Biochemist: What surface does this antibody Fv cover on its target, a helix-turn-helix protein from Negativicutes?

Target: MFAMRYKQIGAKIVYYRMLKSMTQEQLAEKAGISASYLSKIEHGKYAKNLPFTTLLLIAQALDVDVCEIIKE

Starting Fv: VH: QVQLVQSGAEVKKPGASVKVSCKASGYTSNNYIMNWVRQAPGQGLEWMGDINIEYGHTQYDKKFQGRVTMTRDTSISTAYMELSRLRSDDTAVYYCARTYVDVEDNTIQEVWGQGTTVTVSS VL: DIQMTQSPSFLSASVGDRVTITCRASQGIDKNLAWYQQKPEKAPKRLIYAASNLQSGVPSRFSGSGSGTEFTLTISSLQPEDFATYYCQQLFLLPLTFGQGTKLEIK

Predicted starting complex, target first:
């Protein structure tokens, strides 16, 4: 169940990043995280306890509501 | 270089369906979004929806909800847009388009297919 | 849905002129706007993303500005190859709507 949700969240991050014409490196820098960590998040390959604060930072960097990233 | 090649022109009758293909070449990653945009004769551009190629996740404009289905076959690097219950006002050129990061210079690129003319007439 | 309104709908200008095309959003979209050029019987080509960022390979005579609800595309010195129709697109909320277009003719 949660593995599919993590993949969906990752896919939403990729969607908005591409929509805003950002590379992984650009988004990671703006969100204050490493590109390697962002890559894992985008592929749904993070620990089951991905911090909500990390999602907020990514959403802020993308200029989207975090709800758009976490909703189905 | 990434290129998008679309299927050929189609002539359809009202009530039929059309399935337009868009084949990507010049890359191996499935981690991208394919957009579908149409343009009626003499008119402006109209966004229809998009699909995440890796996971198959779709988003459609409400006006096409229930009539449009966007799919992909990653084994042949091809995206599809199917529009059902065609009407004469669905006559348009249908484009696929995507953005990607060029690995050589780390720049954001955008590529469009050549367009597929769909004519709906009796 | 967010409506995008371009002005003028039609523009005629001479080579060397400074040309400005405007795009207005029905609600605030921050800088989530792109500009496209489309020549007859060709696919669109993106010129500007995020309101002001020049797409790679686009001549520097093109520039974009604006934020919120009002945006401009400027061609600082019009060239013969700039004959085309220009579209804005908002990238803030689904559906990702386009403006109606501005047709630019070169005298």
């Amino acid at each position: 169940m949660f593995a599919m949700r993590y993949k969906q969240i990752g896919a939403k991050i990729v969607y908005y990043r591409m929509l805003k014409s950002m590379t992984q490196e650009q988004l990671a820098e703006k969100a204050g995280i490493s590109a390697s960590y962002l890559s894992k998040i985008e592929h749904g390959k993070y620990a089951k306890n991905l911090p909500f604060t990390t999602l907020l930072l990514i959403a802020q960097a993308l200029d989207v509501d975090v709800c758009e990233i976490i909703k189905e | 270089q990434v290129q998008l090649v679309q299927s050929g022109a189609e002539v359809k009758k009202p009530g039929a369906s059309v399935k337009v293909s868009c084949k990507a070449s010049g890359y191996t990653s499935n981690n991208y979004i394919m957009n579908w945009v149409r343009q009626a004769p003499g008119q402006g551009l109209e966004w229809m929806g998009d699909i995440n190629i890796e996971y198959g996740h779709t988003q459609y404009d409400k006006k096409f909800q229930g009539r449009v289905t966007m799919t992909r076959d990653t084994s042949i690097s091809t995206a599809y847009m199917e529009l059902s219950r065609l009407r004469s006002d669905d006559t348009a050129v249908y484009y696929c388009a995507r953005t990607y990061v060029d690995v050589e210079d780390n720049t954001i690129q955008e590529v469009w297919g050549q367009g597929t003319t769909v004519t709906v007439s009796s | 849905d967010i409506q995008m309104t371009q002005s003028p709908s039609f523009l005629s200008a001479s080579v060397g002129d400074r040309v400005t095309i405007t795009c207005r959003a029905s609600q605030g979209i921050d800088k989530n706007l792109a500009w496209y050029q489309q020549k007859p019987e060709k696919a669109p080509k993106r010129l500007i993303y995020a309101a002001s960022n020049l797409q790679s390979g686009v001549p520097s005579r093109f520039s974009g500005s604006g934020s919120g609800t009002e945006f401009t595309l400027t061609i600082s010195s019009l060239q013969p190859e700039d004959f085309a129709t220009y579209y804005c697109q908002q990238l803030f909320l689904l559906p990702l709507t386009f403006g109606q277009g501005t047709k630019l003719e070169i005298k």

Structural biologist: Mainly a helix bearing A11, Y15, L19 and K20, the following loop from S21 to T23, and D63. Numbering is sequential along each chain, with HC and LC marking the antibody's heavy and light chains. Every structure and binding outcome here is predicted, not measured.

Biochemist: How does a candidate with HC H to L at position 57 and LC D to N at position 30 fare?

Structural biologist: It is predicted to bind much more tightly and becomes the parent sequence. HC L57 rests against target A11 and K12, where histidine has no stable contact. LC N30 hydrogen-bonds to target D63, probably relieving repulsion between two aspartates. Either mutation could drive the gain.

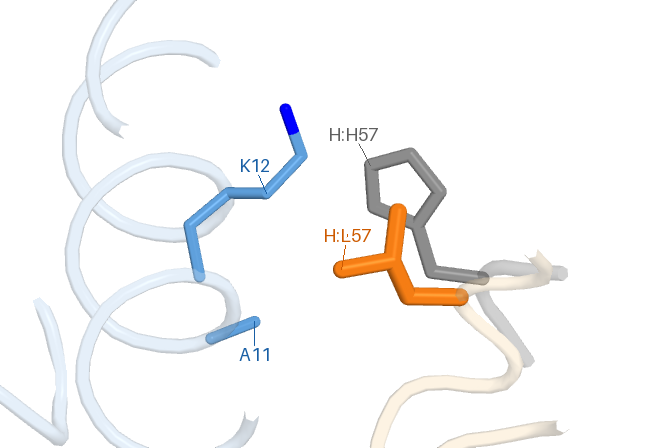
HC H to L at position 57 beside target A11 and K12, with the old side chain gray, the new orange and target residues blue. The close-ups each come from a single predicted structure, whose polar contacts are dashed; the text goes by what most predictions agree on, which may be fewer bonds.

Biochemist: What about HC I to F at position 33 with LC N to F at position 30?

Structural biologist: Predicted binding is much weaker, so the parent sequence stays. HC F33 keeps target Y15 but loses M18. LC F30 cannot hydrogen-bond to target D63, and LC N32 loses its bond there too.

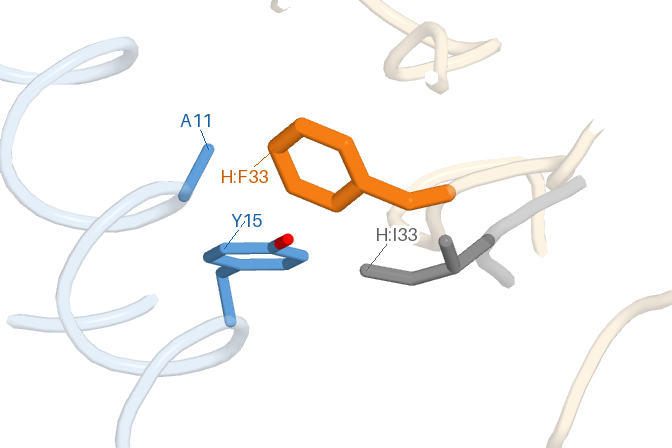
HC I to F at position 33 near target A11 and Y15, with the old binder overlaid on the new pose.

Biochemist: And HC T to I at position 99 with LC N to I at position 32?

Structural biologist: This candidate is predicted to bind far more weakly and is dropped. In the parent sequence, HC T99 touches target M18, and LC N32 hydrogen-bonds to target K20 and D63. Isoleucine's side chain cannot form those bonds, but no reliable pose emerges to confirm that explanation.

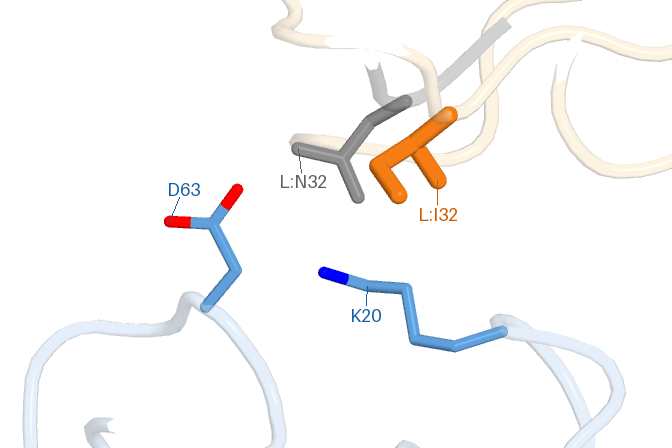
LC N to I at position 32, with target K20 and D63.

Biochemist: HC Y to R at position 32, plus HC L to F at position 57?

Structural biologist: Predicted binding is about the same, and neither is kept. HC position 32 has no steady contact either way. HC F57 keeps target A11 and trades K12 for M4 and Q8, suggesting room for different hydrophobic side chains.

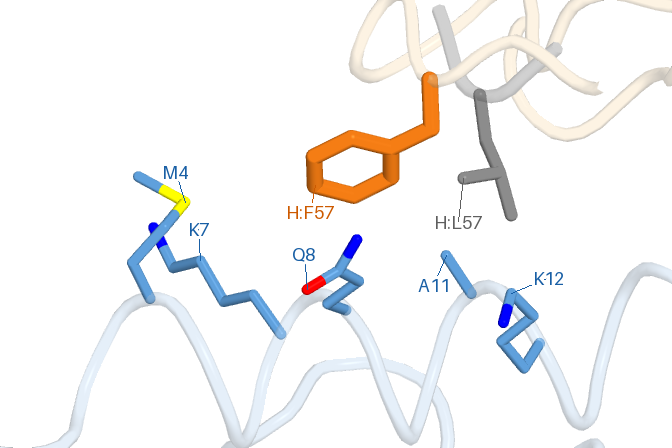
HC L to F at position 57, with target M4, Q8, A11 and K12.

Biochemist: Suppose HC I to F at position 33 comes with LC N to H at position 32?

Structural biologist: Modelled binding is essentially unchanged, so the parent sequence stands. HC F33 again loses target M18, while LC H32 still touches target K20 but hydrogen-bonds only to D63. This suggests that LC F30 is the likelier culprit in the earlier pairing.

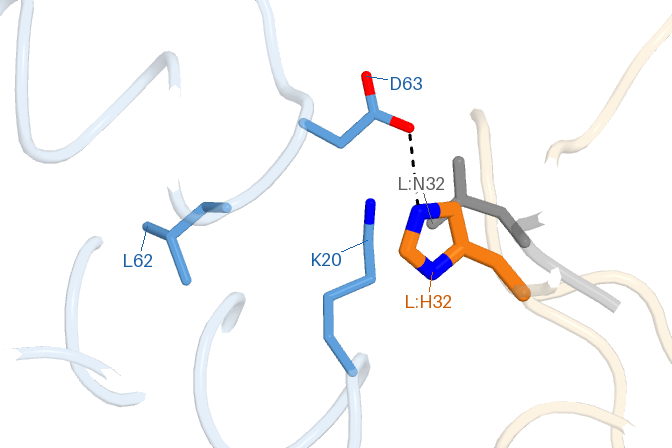
LC N to H at position 32, with target K20, L62 and D63.

Biochemist: What of HC V to L at position 101 with LC Q to E at position 55?

Structural biologist: The pair is predicted to bind more tightly, and both enter the parent sequence. The contacts don't explain why: HC V101 sits against target M18, leucine only grazes M18 and T23, and LC position 55 has no lasting contact before or after.

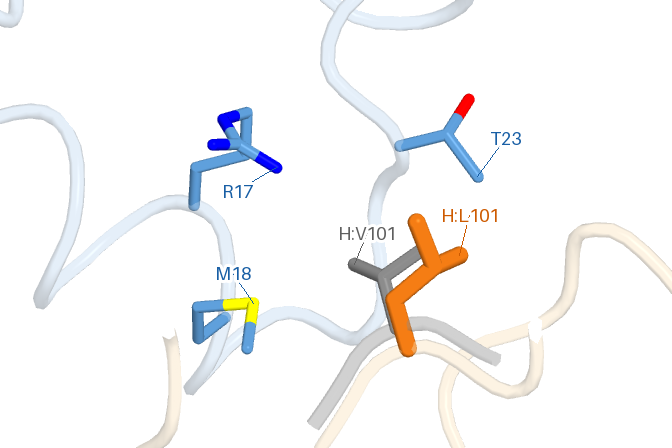
HC V to L at position 101, with target R17, M18 and T23.

Biochemist: HC Y to N at position 55, together with LC L to D at position 91?

Structural biologist: That is expected to bind much more weakly and is set aside. HC position 55 lets go of target A11, and LC position 91 leaves target L19 to hydrogen-bond with T53 in a different pose. A charge probably suits the hydrophobic patch poorly.

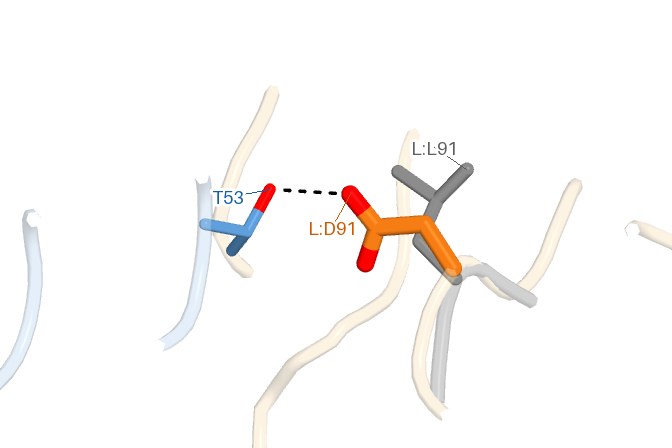
LC L to D at position 91 near target T53, with the old binder overlaid on the new pose.

Biochemist: How about HC D to S at position 50 and HC L to A at position 57?

Structural biologist: The candidate is predicted to bind more weakly, so neither carries forward. HC S50 keeps the hydrogen bond to target Y15 but loses aspartate's packing against it. HC A57 seems too short to reach target A11 and K12.

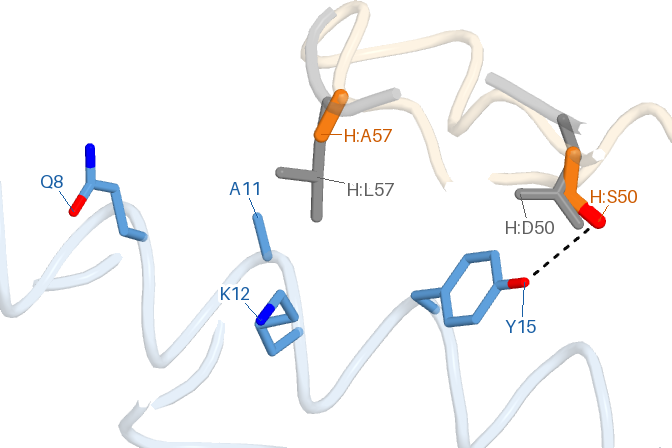
HC D to S at position 50 and L to A at position 57, with target A11, K12 and Y15.

Biochemist: And HC L to N at position 101 with HC I to L at position 108?

Structural biologist: Computed binding is far weaker, and the parent sequence remains. HC N101 loses leucine's light touch on target M18 and T23, and HC T99 also slips off that methionine. HC L108 keeps target M18, S21 and M22 and adds T23, so contacts hardly explain so large a drop.

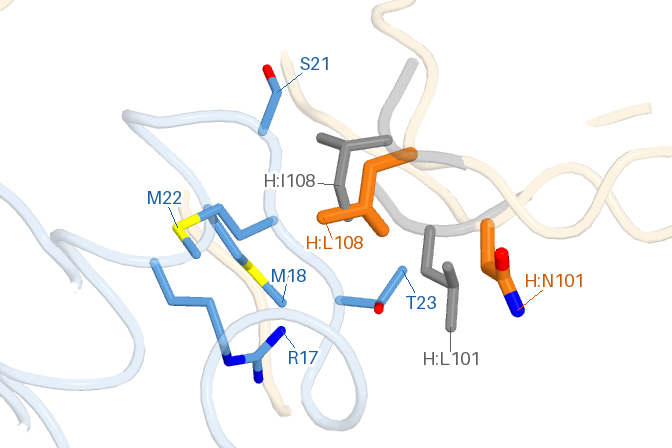
HC I to L at position 108 and L to N at position 101, with target M18, S21, M22 and T23.

Biochemist: What happens with HC Y to I at position 55 and LC L to Y at position 91?

Structural biologist: This one is predicted to bind more weakly and is not kept. HC I55 still meets target A11, and LC Y91 adds target K20 to L19. However, HC I33 and T99 lose target M18, and HC L57 loses target A11, perhaps because the fit shifts.

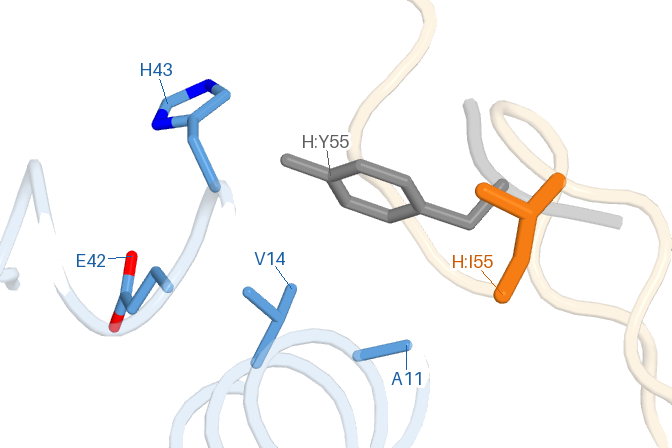
HC Y to I at position 55, with target A11, V14, E42 and H43.

Biochemist: HC T to L at position 99, alongside LC L to S at position 93?

Structural biologist: Expected binding stays about level, leaving the parent sequence in place. HC position 99 exchanges target M18 for L19, plausibly an even hydrophobic trade. LC S93 gives up only a faint contact with target E68.

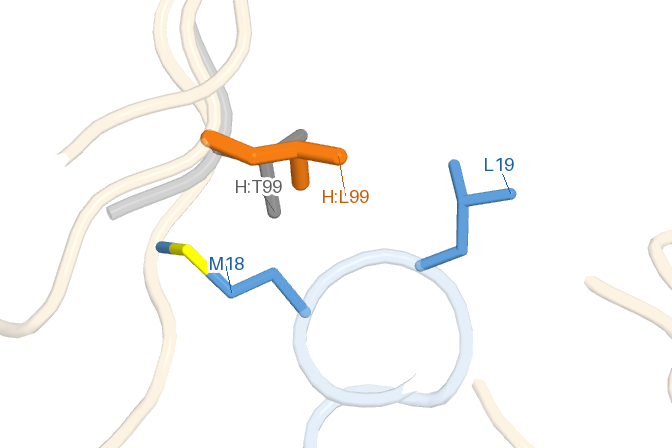
HC T to L at position 99, with target M18 and L19.

Biochemist: What about HC Y to T at position 55 with LC L to F at position 93?

Structural biologist: It is predicted to bind much more weakly and is discarded. HC T55 still touches target A11 and LC F93 still brushes target E68, though HC T99 loses target M18. The contacts leave the size of the loss unexplained.

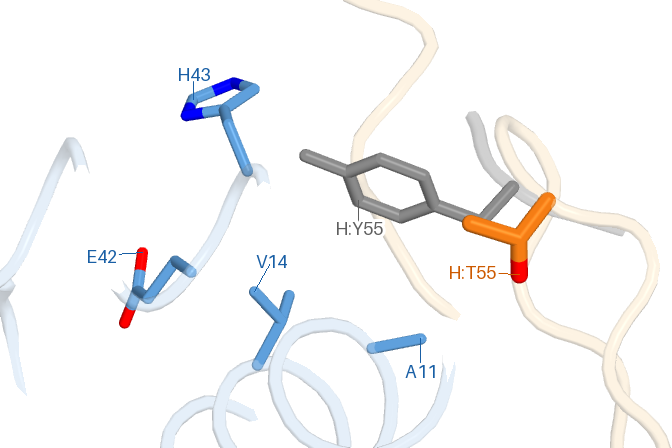
HC Y to T at position 55, with target A11, V14, E42 and H43.

Biochemist: And HC T to A at position 99 with HC I to V at position 108?

Structural biologist: Far weaker binding is predicted, so the parent sequence holds. Both smaller residues keep their partners, but HC I33 loses target M18, and HC L57 moves from target A11 and K12 to Q8. The reduced bulk may change how the antibody sits.

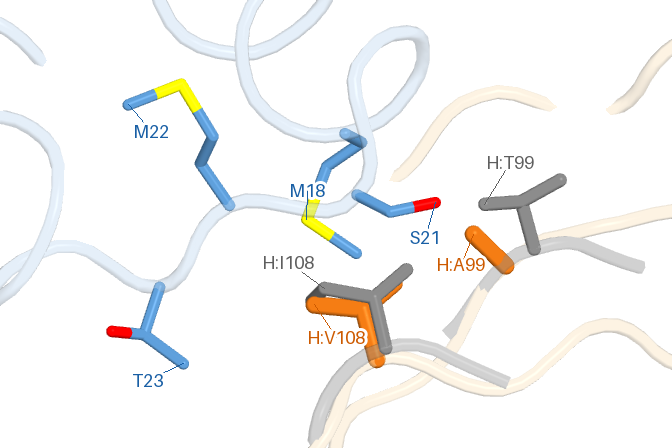
HC I to V at position 108 and T to A at position 99, with target M18, S21, M22 and T23.

Biochemist: How does HC N to L at position 52 fare with HC Y to H at position 100?

Structural biologist: This candidate is predicted to bind more tightly and becomes the parent sequence. Where asparagine only skims target A11, V14 and Y15, leucine nestles against them. HC position 100 grazes target M18 either way, so better hydrophobic packing is a plausible cause, though neither mutation is isolated.

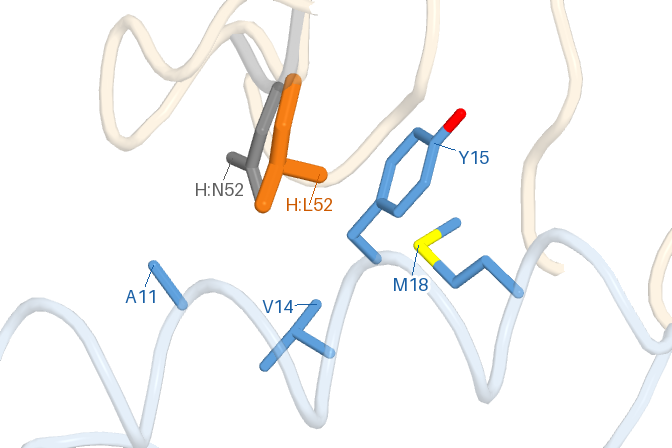
HC N to L at position 52, with target A11, V14, Y15 and M18.

Biochemist: HC H to W at position 100, with LC L to Y at position 94?

Structural biologist: The pair is modelled to bind much more weakly and is not adopted. LC Y94 turns faint contacts with target Y15 and Y16 into packing and hydrogen-bonds to Y15. Yet HC W100 loses its touch on target M18, and HC Y55 loses target V14. The larger rings may disturb the surrounding fit.

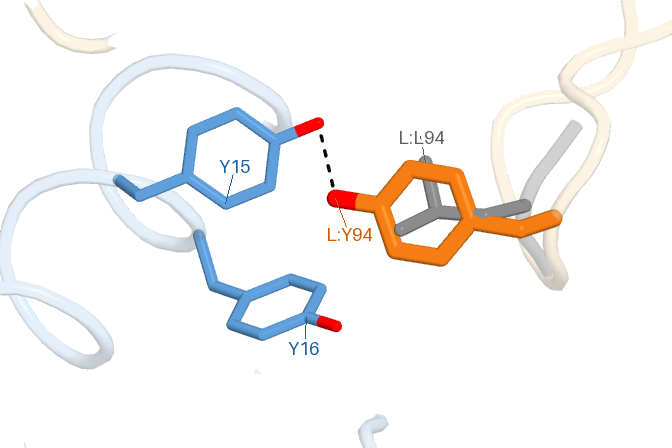
LC L to Y at position 94, with target Y15 and Y16.

Biochemist: Which sequence comes out best overall?

Structural biologist: The one carrying HC L52, L57, H100 and L101 with LC N30 and E55. It is predicted to bind much more tightly than the start, with a confidently modelled interface: VH: QVQLVQSGAEVKKPGASVKVSCKASGYTSNNYIMNWVRQAPGQGLEWMGDILIEYGLTQYDKKFQGRVTMTRDTSISTAYMELSRLRSDDTAVYYCARTHLDVEDNTIQEVWGQGTTVTVSS VL: DIQMTQSPSFLSASVGDRVTITCRASQGINKNLAWYQQKPEKAPKRLIYAASNLESGVPSRFSGSGSGTEFTLTISSLQPEDFATYYCQQLFLLPLTFGQGTKLEIK

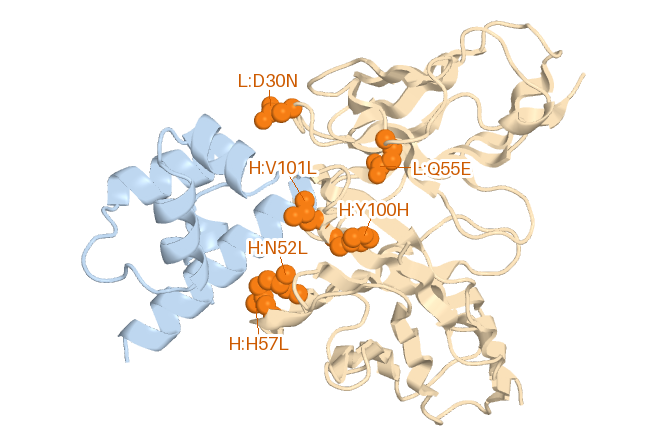
The final complex, with the target pale blue, the binder pale orange and side chains that differ from the start as orange spheres.

Biochemist: So what does this target want from a binder?

Structural biologist: The predictions favor hydrophobic cover along its helix: HC I33 on target Y15 and M18, HC L52, Y55 and L57 around target A11, and LC L91 and L96 on target L19. HC I108 covers target S21 and M22 in the loop. They also favor hydrogen-bonding partners: HC D50 for target Y15, HC Y55 for the backbone of target E42, LC R46 for target S21, and neutral LC N30 and N32 for target D63, with the latter also reaching K20.

Because the mutations come in pairs, individual blame is uncertain. Still, the predictions argue against acidic or purely hydrophobic side chains facing target D63, a charge facing target L19, trimming HC L57 to alanine, and replacing HC Y55 or I108.